Design review of a nanobody against HigA

The target was killer suppression protein HigA from Alphaproteobacteria, and the sequence used may represent one domain of it. The site combined a patch of strands with the neighboring loops, and the binder was a 116-residue nanobody.

Target sequence: MELSFANAAIEKLCSNEREMKRRYGNDGARKLKTRLSELDAADRVGDLAAGNPHQLTGDLAGQYSLRLNGGNRLILAPVPPVPRAEDGSIAWAMVEHVMIMEIGDYHD

Starting nanobody: EVQLVESGGGQVETGGSLRLSCQASGSTSSILSLAWFRQRPGKEREFVATIFVIGNPTTYGSSVKGRFTISRDNAKSTVYLQMNSLKPEDTAVYYCYALLRYGSSWGQGTQVTVSS

Structure prediction before any mutation:
């Protein structure tokens, strides 16, 4: 699917294995590369299986989570046009373009 | 409910600039992101740019990247599209769009015409 990045630091991190290893170690870099490859290859968010993919609630509503190593997460937001379910919520399974909003330790 | 009203459309020569504005009103706290779409003559509506409320990150359609800039003024609930280096291919009706937690909202559109 199409990927966008919230800022240049995230974009550089996602394109630079050396920075991934410095930030997350060899195992974490491997996991991040795998998640990015799965995102790139998938047609839509509903095709994702690994990393406990799920939508966020509360203050983080409108965002989506994939697990990395340990407590680290990829946080996603949908880039318009955004498909809607019958109840008016985001139909995440049908989303085809996401922005990577944050990569890091999600605690709570 | 969120209502969106666009302004700033008009006619401009190739190479010129225009700035579009979109005023949001109503339940504006429910807005997750704001965007611009356009419909060129004989074409389907296409994505131009978006800005997310959290952190104000932006992304652009490939045909406008480097020429157009989306921005917002949080205090005024307003989103802008600065359009530079305009081309005849940019001639379209431009629509403001809001992604809400539940549902979405569209503006009425504003015409932009770029003459050669």

On the target, the strands contributed S4, F5, A77, P78, M99 and M101, while the loops contributed A6, D59, A61 to Q63, V79 to V82, R84 and D87 to I90. Every structure and every effect on binding described here was computed, and none was measured. Each mutant was built on and compared with the reference, meaning the best design up to that point, which at first was the starting nanobody.

Introduced into the reference, A35V and F52W produced a large loss in predicted binding. In CDR1, A35 had only grazed target P80, while F52 in CDR2 had rested against target A77, P78, V79, M99 and M101. The mutant could not be placed reliably on the target. Both side chains grew, so crowding was a plausible cause, though neither could be singled out.

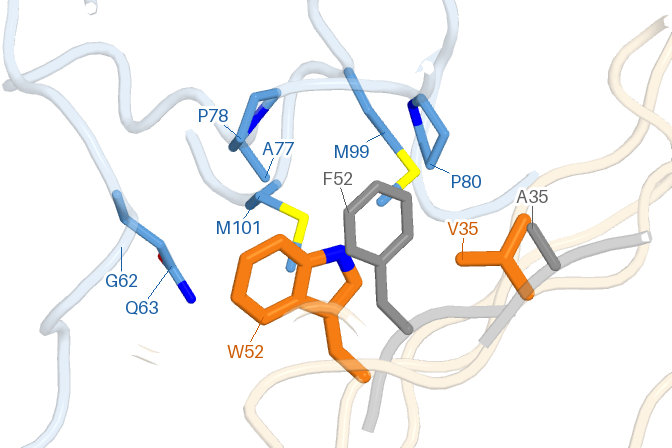
Binder substitutions A35V and F52W near target A77, P78, P80, M99 and M101, with old side chains in gray, new ones in orange and target residues in blue. Dashes in these pictures mark polar contacts in a single prediction; the text follows the consensus of the predictions, so the two can differ.

The CDR3 substitutions Y102W and G103P made the nanobody bind far worse in the prediction. Y102 had lain against target G88 and S89, and the backbone of G103 had hydrogen-bonded to target R84 and G88. No dependable complex emerged. Proline restricts the backbone and lacks an amide hydrogen, so it may have disrupted those bonds, although the bulkier tryptophan could also have contributed.

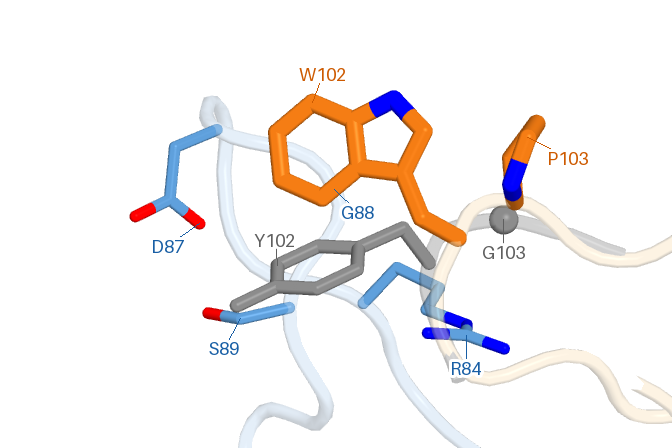
Binder substitutions Y102W and G103P beside target R84, D87, G88 and S89.

With T50W and Y97W, the binder was predicted to hold the target far less firmly. T50 in CDR2 and Y97 in CDR3 had both touched target P80, and the mutant's position on the target was uncertain. Two tryptophans converging on one proline probably needed more room than was available.

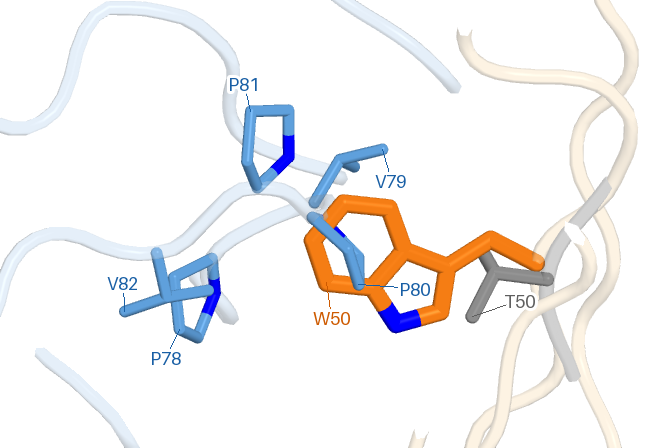
Binder substitution T50W, overlaid on the reference pose, beside target P78 to V82.

Placed in the reference, F52L and Y102R produced a large loss in computed binding. L52 still reached target M99 and M101 but gave up the ring's contacts with A77, P78 and V79. R102 stayed against target G88, left S89, and formed a salt bridge with target D87 and a hydrogen bond to its backbone. These polar gains apparently did not make up for the lost packing.

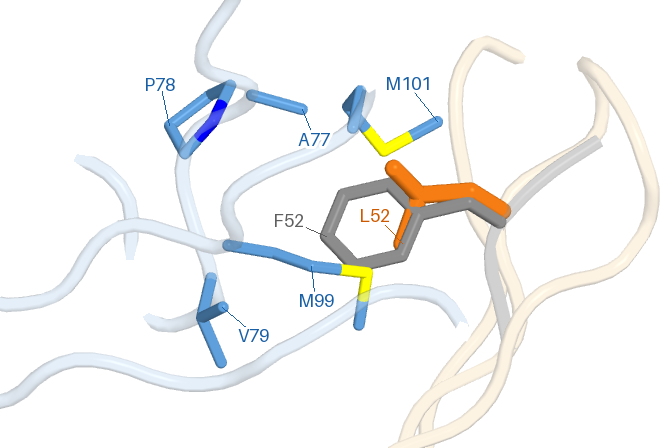
Binder substitution F52L among target A77, P78, V79, M99 and M101.

At the same positions, F52S and Y102V made the modelled binding worse. The small serine barely reached target M101, V102 retained only target G88, and binder R101 lost its contact with target A61. Serine preserved less packing than leucine had, yet this mutant suffered less, which hinted that R102 had contributed to the previous loss.

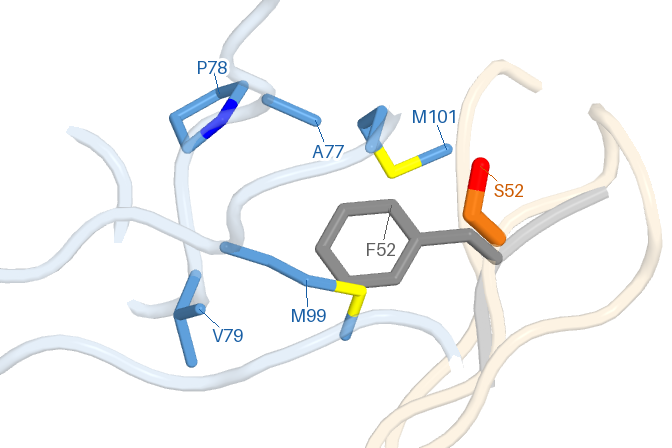
Binder substitution F52S facing target A77, P78, V79, M99 and M101.

With T58I and T59N in CDR2, the binder was expected to hold the target much less firmly. T58 had only brushed target F5 and M99, whereas T59 had hydrogen-bonded to target S4 and sat against S4, V79 and M99. The mutant had no trustworthy pose. Threonine offers both a hydroxyl and a methyl group to this mixed surface, making T59N the likelier cause, though it was not tested alone.

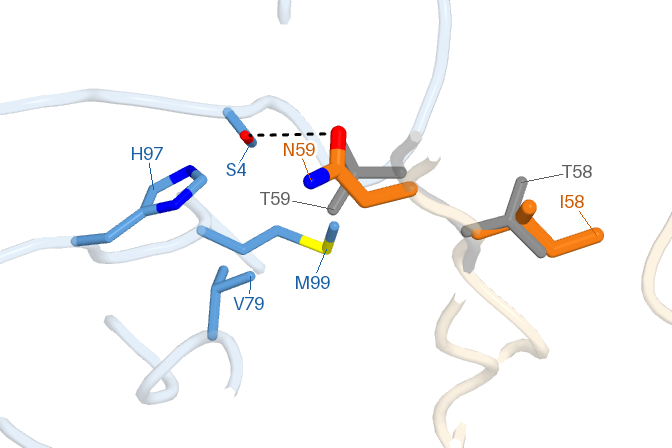
Binder substitutions T58I and T59N near target S4, V79, H97 and M99.

Introduced into CDR3, R101L and Y102I produced a gain in predicted binding. L101 kept the contact with target A61 and the backbone hydrogen bond to target R84, and I102 lay against target G88 and S89 as the tyrosine had. The unchanged contacts did not explain the gain, although compact nonpolar side chains may have suited these small target residues better. This mutant became the reference, and both substitutions were carried forward.

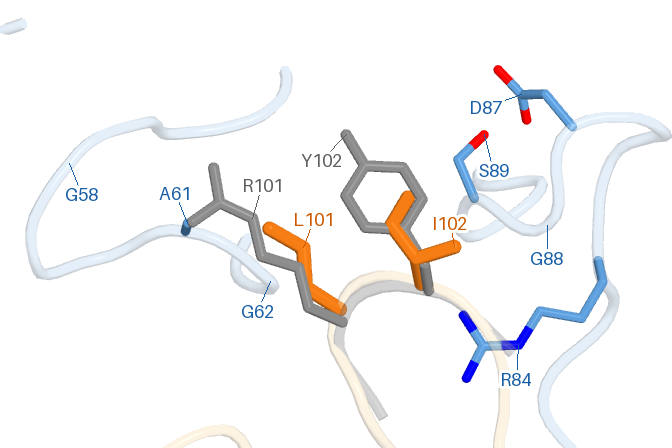
Binder substitutions R101L and Y102I with target A61, R84, G88 and S89.

F52Y and P57A made the nanobody bind worse than the new reference in the prediction. Y52 remained against target A77, M99 and M101 and hydrogen-bonded to the backbone of target P78 and V79. A57 touched target A6, M99 and M101, as the proline had. The cost of burying a hydroxyl, or the loss of proline's rigidity in CDR2, may have outweighed the new bonds.

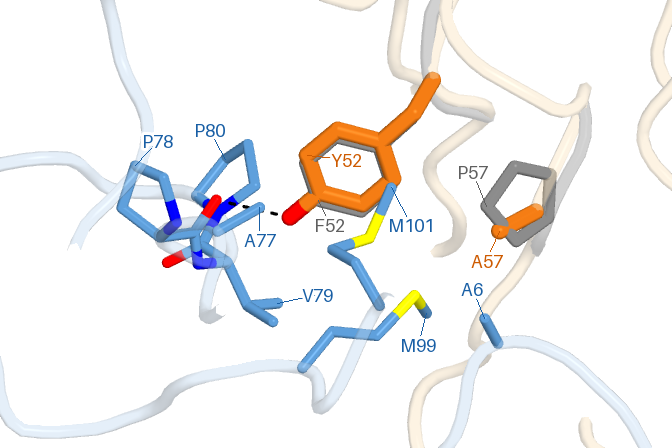
Binder substitutions F52Y and P57A near target A6, A77, P78, V79, M99 and M101.

With L99E and S104D in CDR3, the binder was predicted to hold the target about as firmly as before. E99 kept the leucine's contact with target V82 and added a salt bridge to target R84. S104 had skimmed that arginine, but D104 found no steady partner. The added charge pairing brought no net benefit, and the reference was retained.

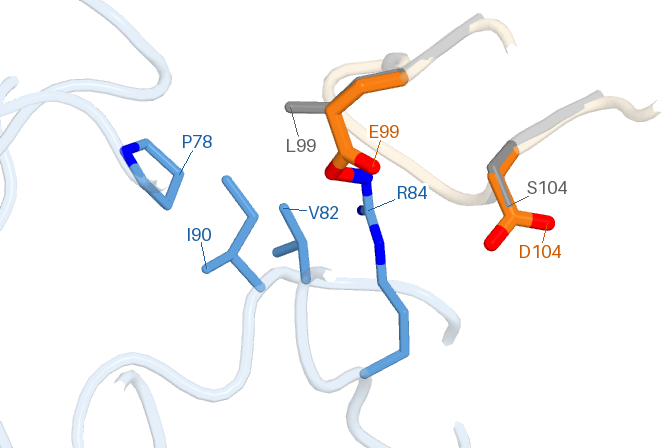
Binder substitutions L99E and S104D beside target P78, V82, R84 and I90.

Added to the reference, P57K and L101F produced a large loss in modelled binding. Binder P57 had fitted against target A6, M99 and M101, and binder L101 against target A61. The mutant could not be positioned with confidence. A flexible, charged lysine seemed a poor match for the methionine patch, but the larger ring in CDR3 might also have interfered.

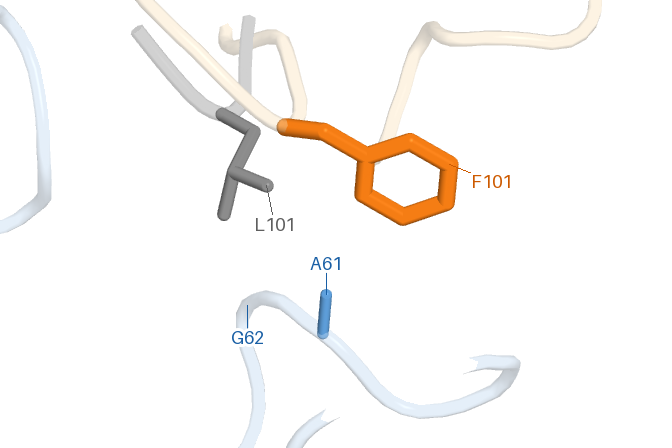
Binder substitution L101F next to target A61 and G62.

F52Y and I102R made the computed binding far worse. Y52 again hydrogen-bonded to the backbone of target P78 and V79 while keeping most of its packing. R102 again traded target S89 for a salt bridge and a hydrogen bond with target D87. Both mutants carrying R102 had thus fared very poorly, which suggested that this salt bridge was worth little, although both were also altered at binder position 52.

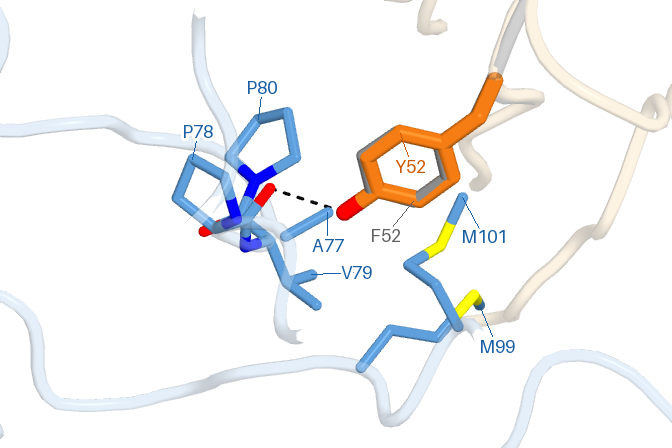
Binder substitution F52Y among target A77 to P80, M99 and M101.

With L32F and L101K, the binder held the target less firmly in the prediction. In CDR1, L32 had scarcely reached target A61 and G62, whereas F32 rested on both and on target I90. K101 kept the backbone hydrogen bond to target R84 but lost the contact with A61. Either that loss mattered more than the added packing, or the ring itself was unfavorable.

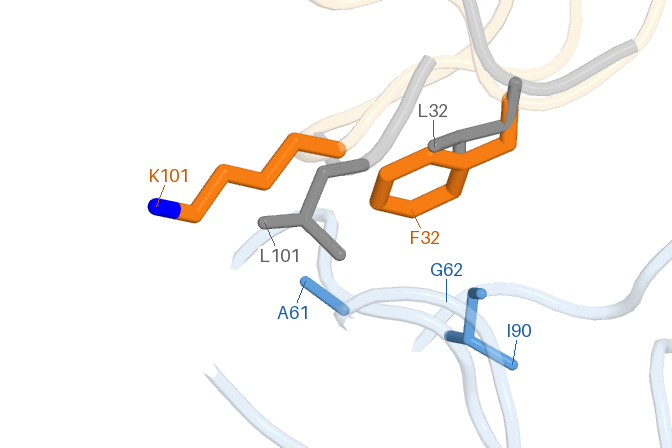
Binder substitutions L32F and L101K near target A61, G62 and I90.

Introduced into the reference, L99I and S104Q produced essentially no net change in predicted binding. I99 touched target P80 as well as V82, while Q104 made only glancing contact with target V82 and R84. Both positions appeared to tolerate conservative changes, and neither substitution was kept.

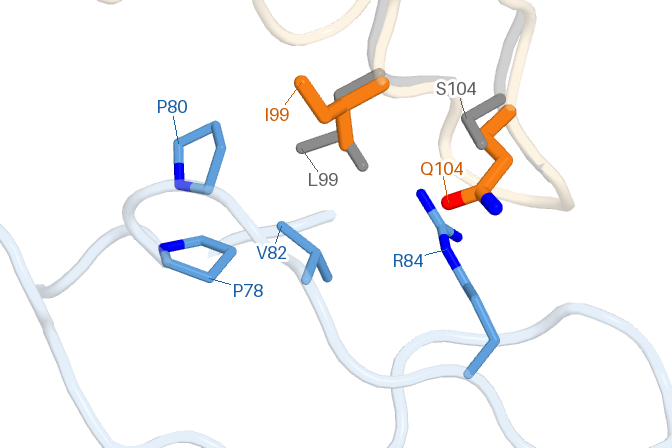
Binder substitutions L99I and S104Q beside target P78, P80, V82 and R84.

L99Y and G103W left the modelled binding about the same. Y99 hydrogen-bonded to the backbone of target G62 and lay against target P78, V82, R84 and I90. W103 preserved the glycine's backbone bonds and added packing on target E86, D87 and G88. Elsewhere, binder A35 gained contact with target P80 as binder F47 lost it, and binder Y97 reached target P81 and the backbone of V82. The contacts did not explain why this broader interface fared no better, and the reference stayed in place.

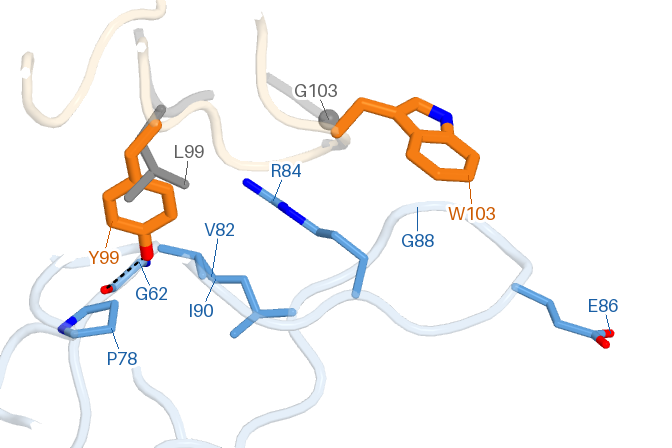
Binder substitutions L99Y and G103W with target G62, P78, V82, R84, E86, G88 and I90.

With L32Y and L100Q, the binder was expected to hold the target less firmly. Y32 settled against target A61 and G62 and hydrogen-bonded to the A61 backbone, while Q100 kept the backbone bond to target R84. Target P80 again shifted its contact from binder F47 to A35. The contacts offered no clear cause, but for a second time an aromatic residue at binder position 32 accompanied a loss.

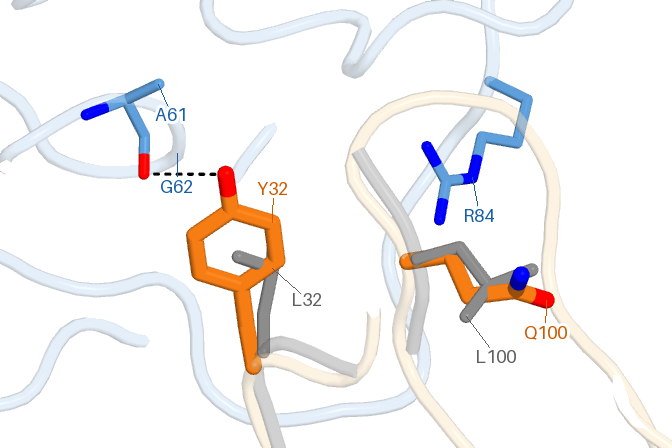
Binder substitutions L32Y and L100Q near target A61, G62 and R84.

Placed in the reference, P57L and L99E produced a large loss in computed binding. L57 kept target A6 and M101 but lost target M99, and binder F47 came away from target P80. Binder E99 again touched target V82 and paired with R84. Because L99E had been tolerated alongside S104D, removal of the proline was the likelier cause.

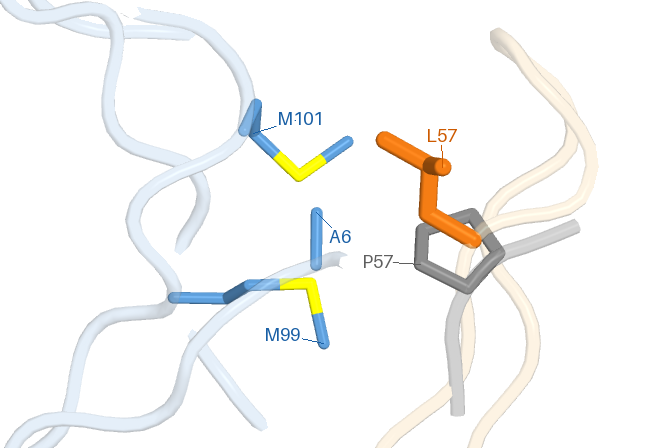
Binder substitution P57L facing target A6, M99 and M101.

L99M and S104D made the nanobody bind better in the prediction. Binder M99 reached target P78 as well as V82, and D104 formed a salt bridge with target R84, although binder F47 lost target P80. The same aspartate had found no steady partner when binder E99 engaged that arginine. A neutral, flexible methionine may therefore have extended the packing while leaving the arginine free for D104. Both substitutions were kept.

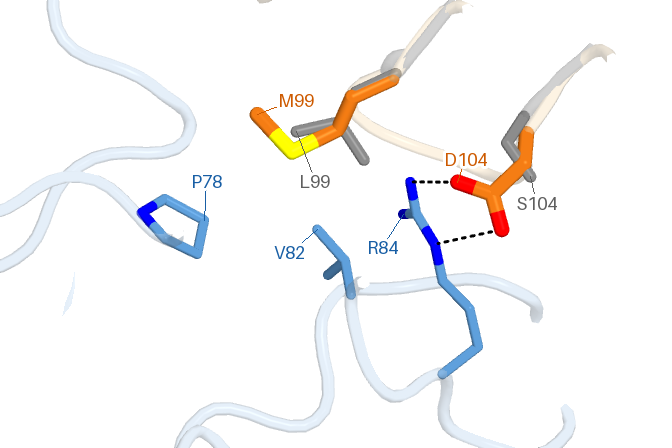
Binder substitutions L99M and S104D beside target P78, V82 and R84.

This last mutant was the best design overall, carrying L99M, R101L, Y102I and S104D, all in CDR3. Its predicted binding was far better than that of the starting nanobody, and its interface was modelled with confidence.

Final nanobody: EVQLVESGGGQVETGGSLRLSCQASGSTSSILSLAWFRQRPGKEREFVATIFVIGNPTTYGSSVKGRFTISRDNAKSTVYLQMNSLKPEDTAVYYCYAMLLIGDSWGQGTQVTVSS

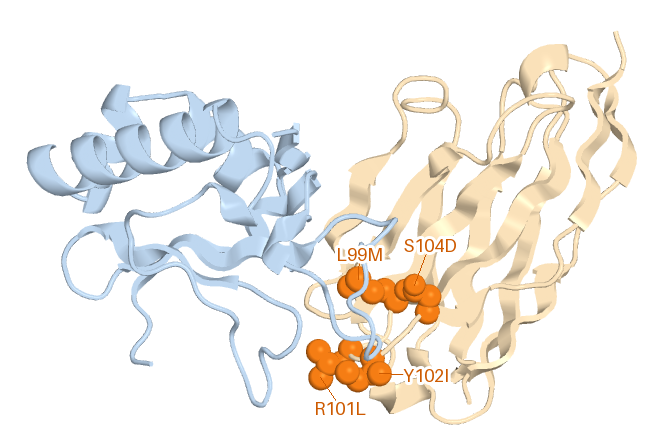
The whole final complex, with the target in pale blue, the binder in pale orange and the side chains of L99M, R101L, Y102I and S104D as orange spheres.

Since substitutions always came in pairs, the preferences of single positions remained inferences. Over the target's strands, the predictions favored a close, mostly nonpolar fit from CDR2: phenylalanine at binder position 52 and proline at 57 against target M99 and M101, and threonine at 59 bonded to target S4. Every mutant that replaced one of these fared worse. Binder A35, F37, F47, T50 and Y97 surrounded target V79 to P81, and the mutants that added bulk there were disfavored.

Along the target's loops, the predictions favored a CDR3 whose backbone at positions 100, 101 and 103 could hydrogen-bond to target R84, with 103 also bonding to G88. The preferred side chains were methionine at the fairly tolerant position 99, leucine at 101 against target A61, isoleucine at 102 against target G88 and S89, and aspartate at 104 paired with target R84. They argued against aromatic residues at binder position 32, lysine or phenylalanine at 101, arginine at 102 and proline at 103, and against choosing a side chain merely because it added contacts.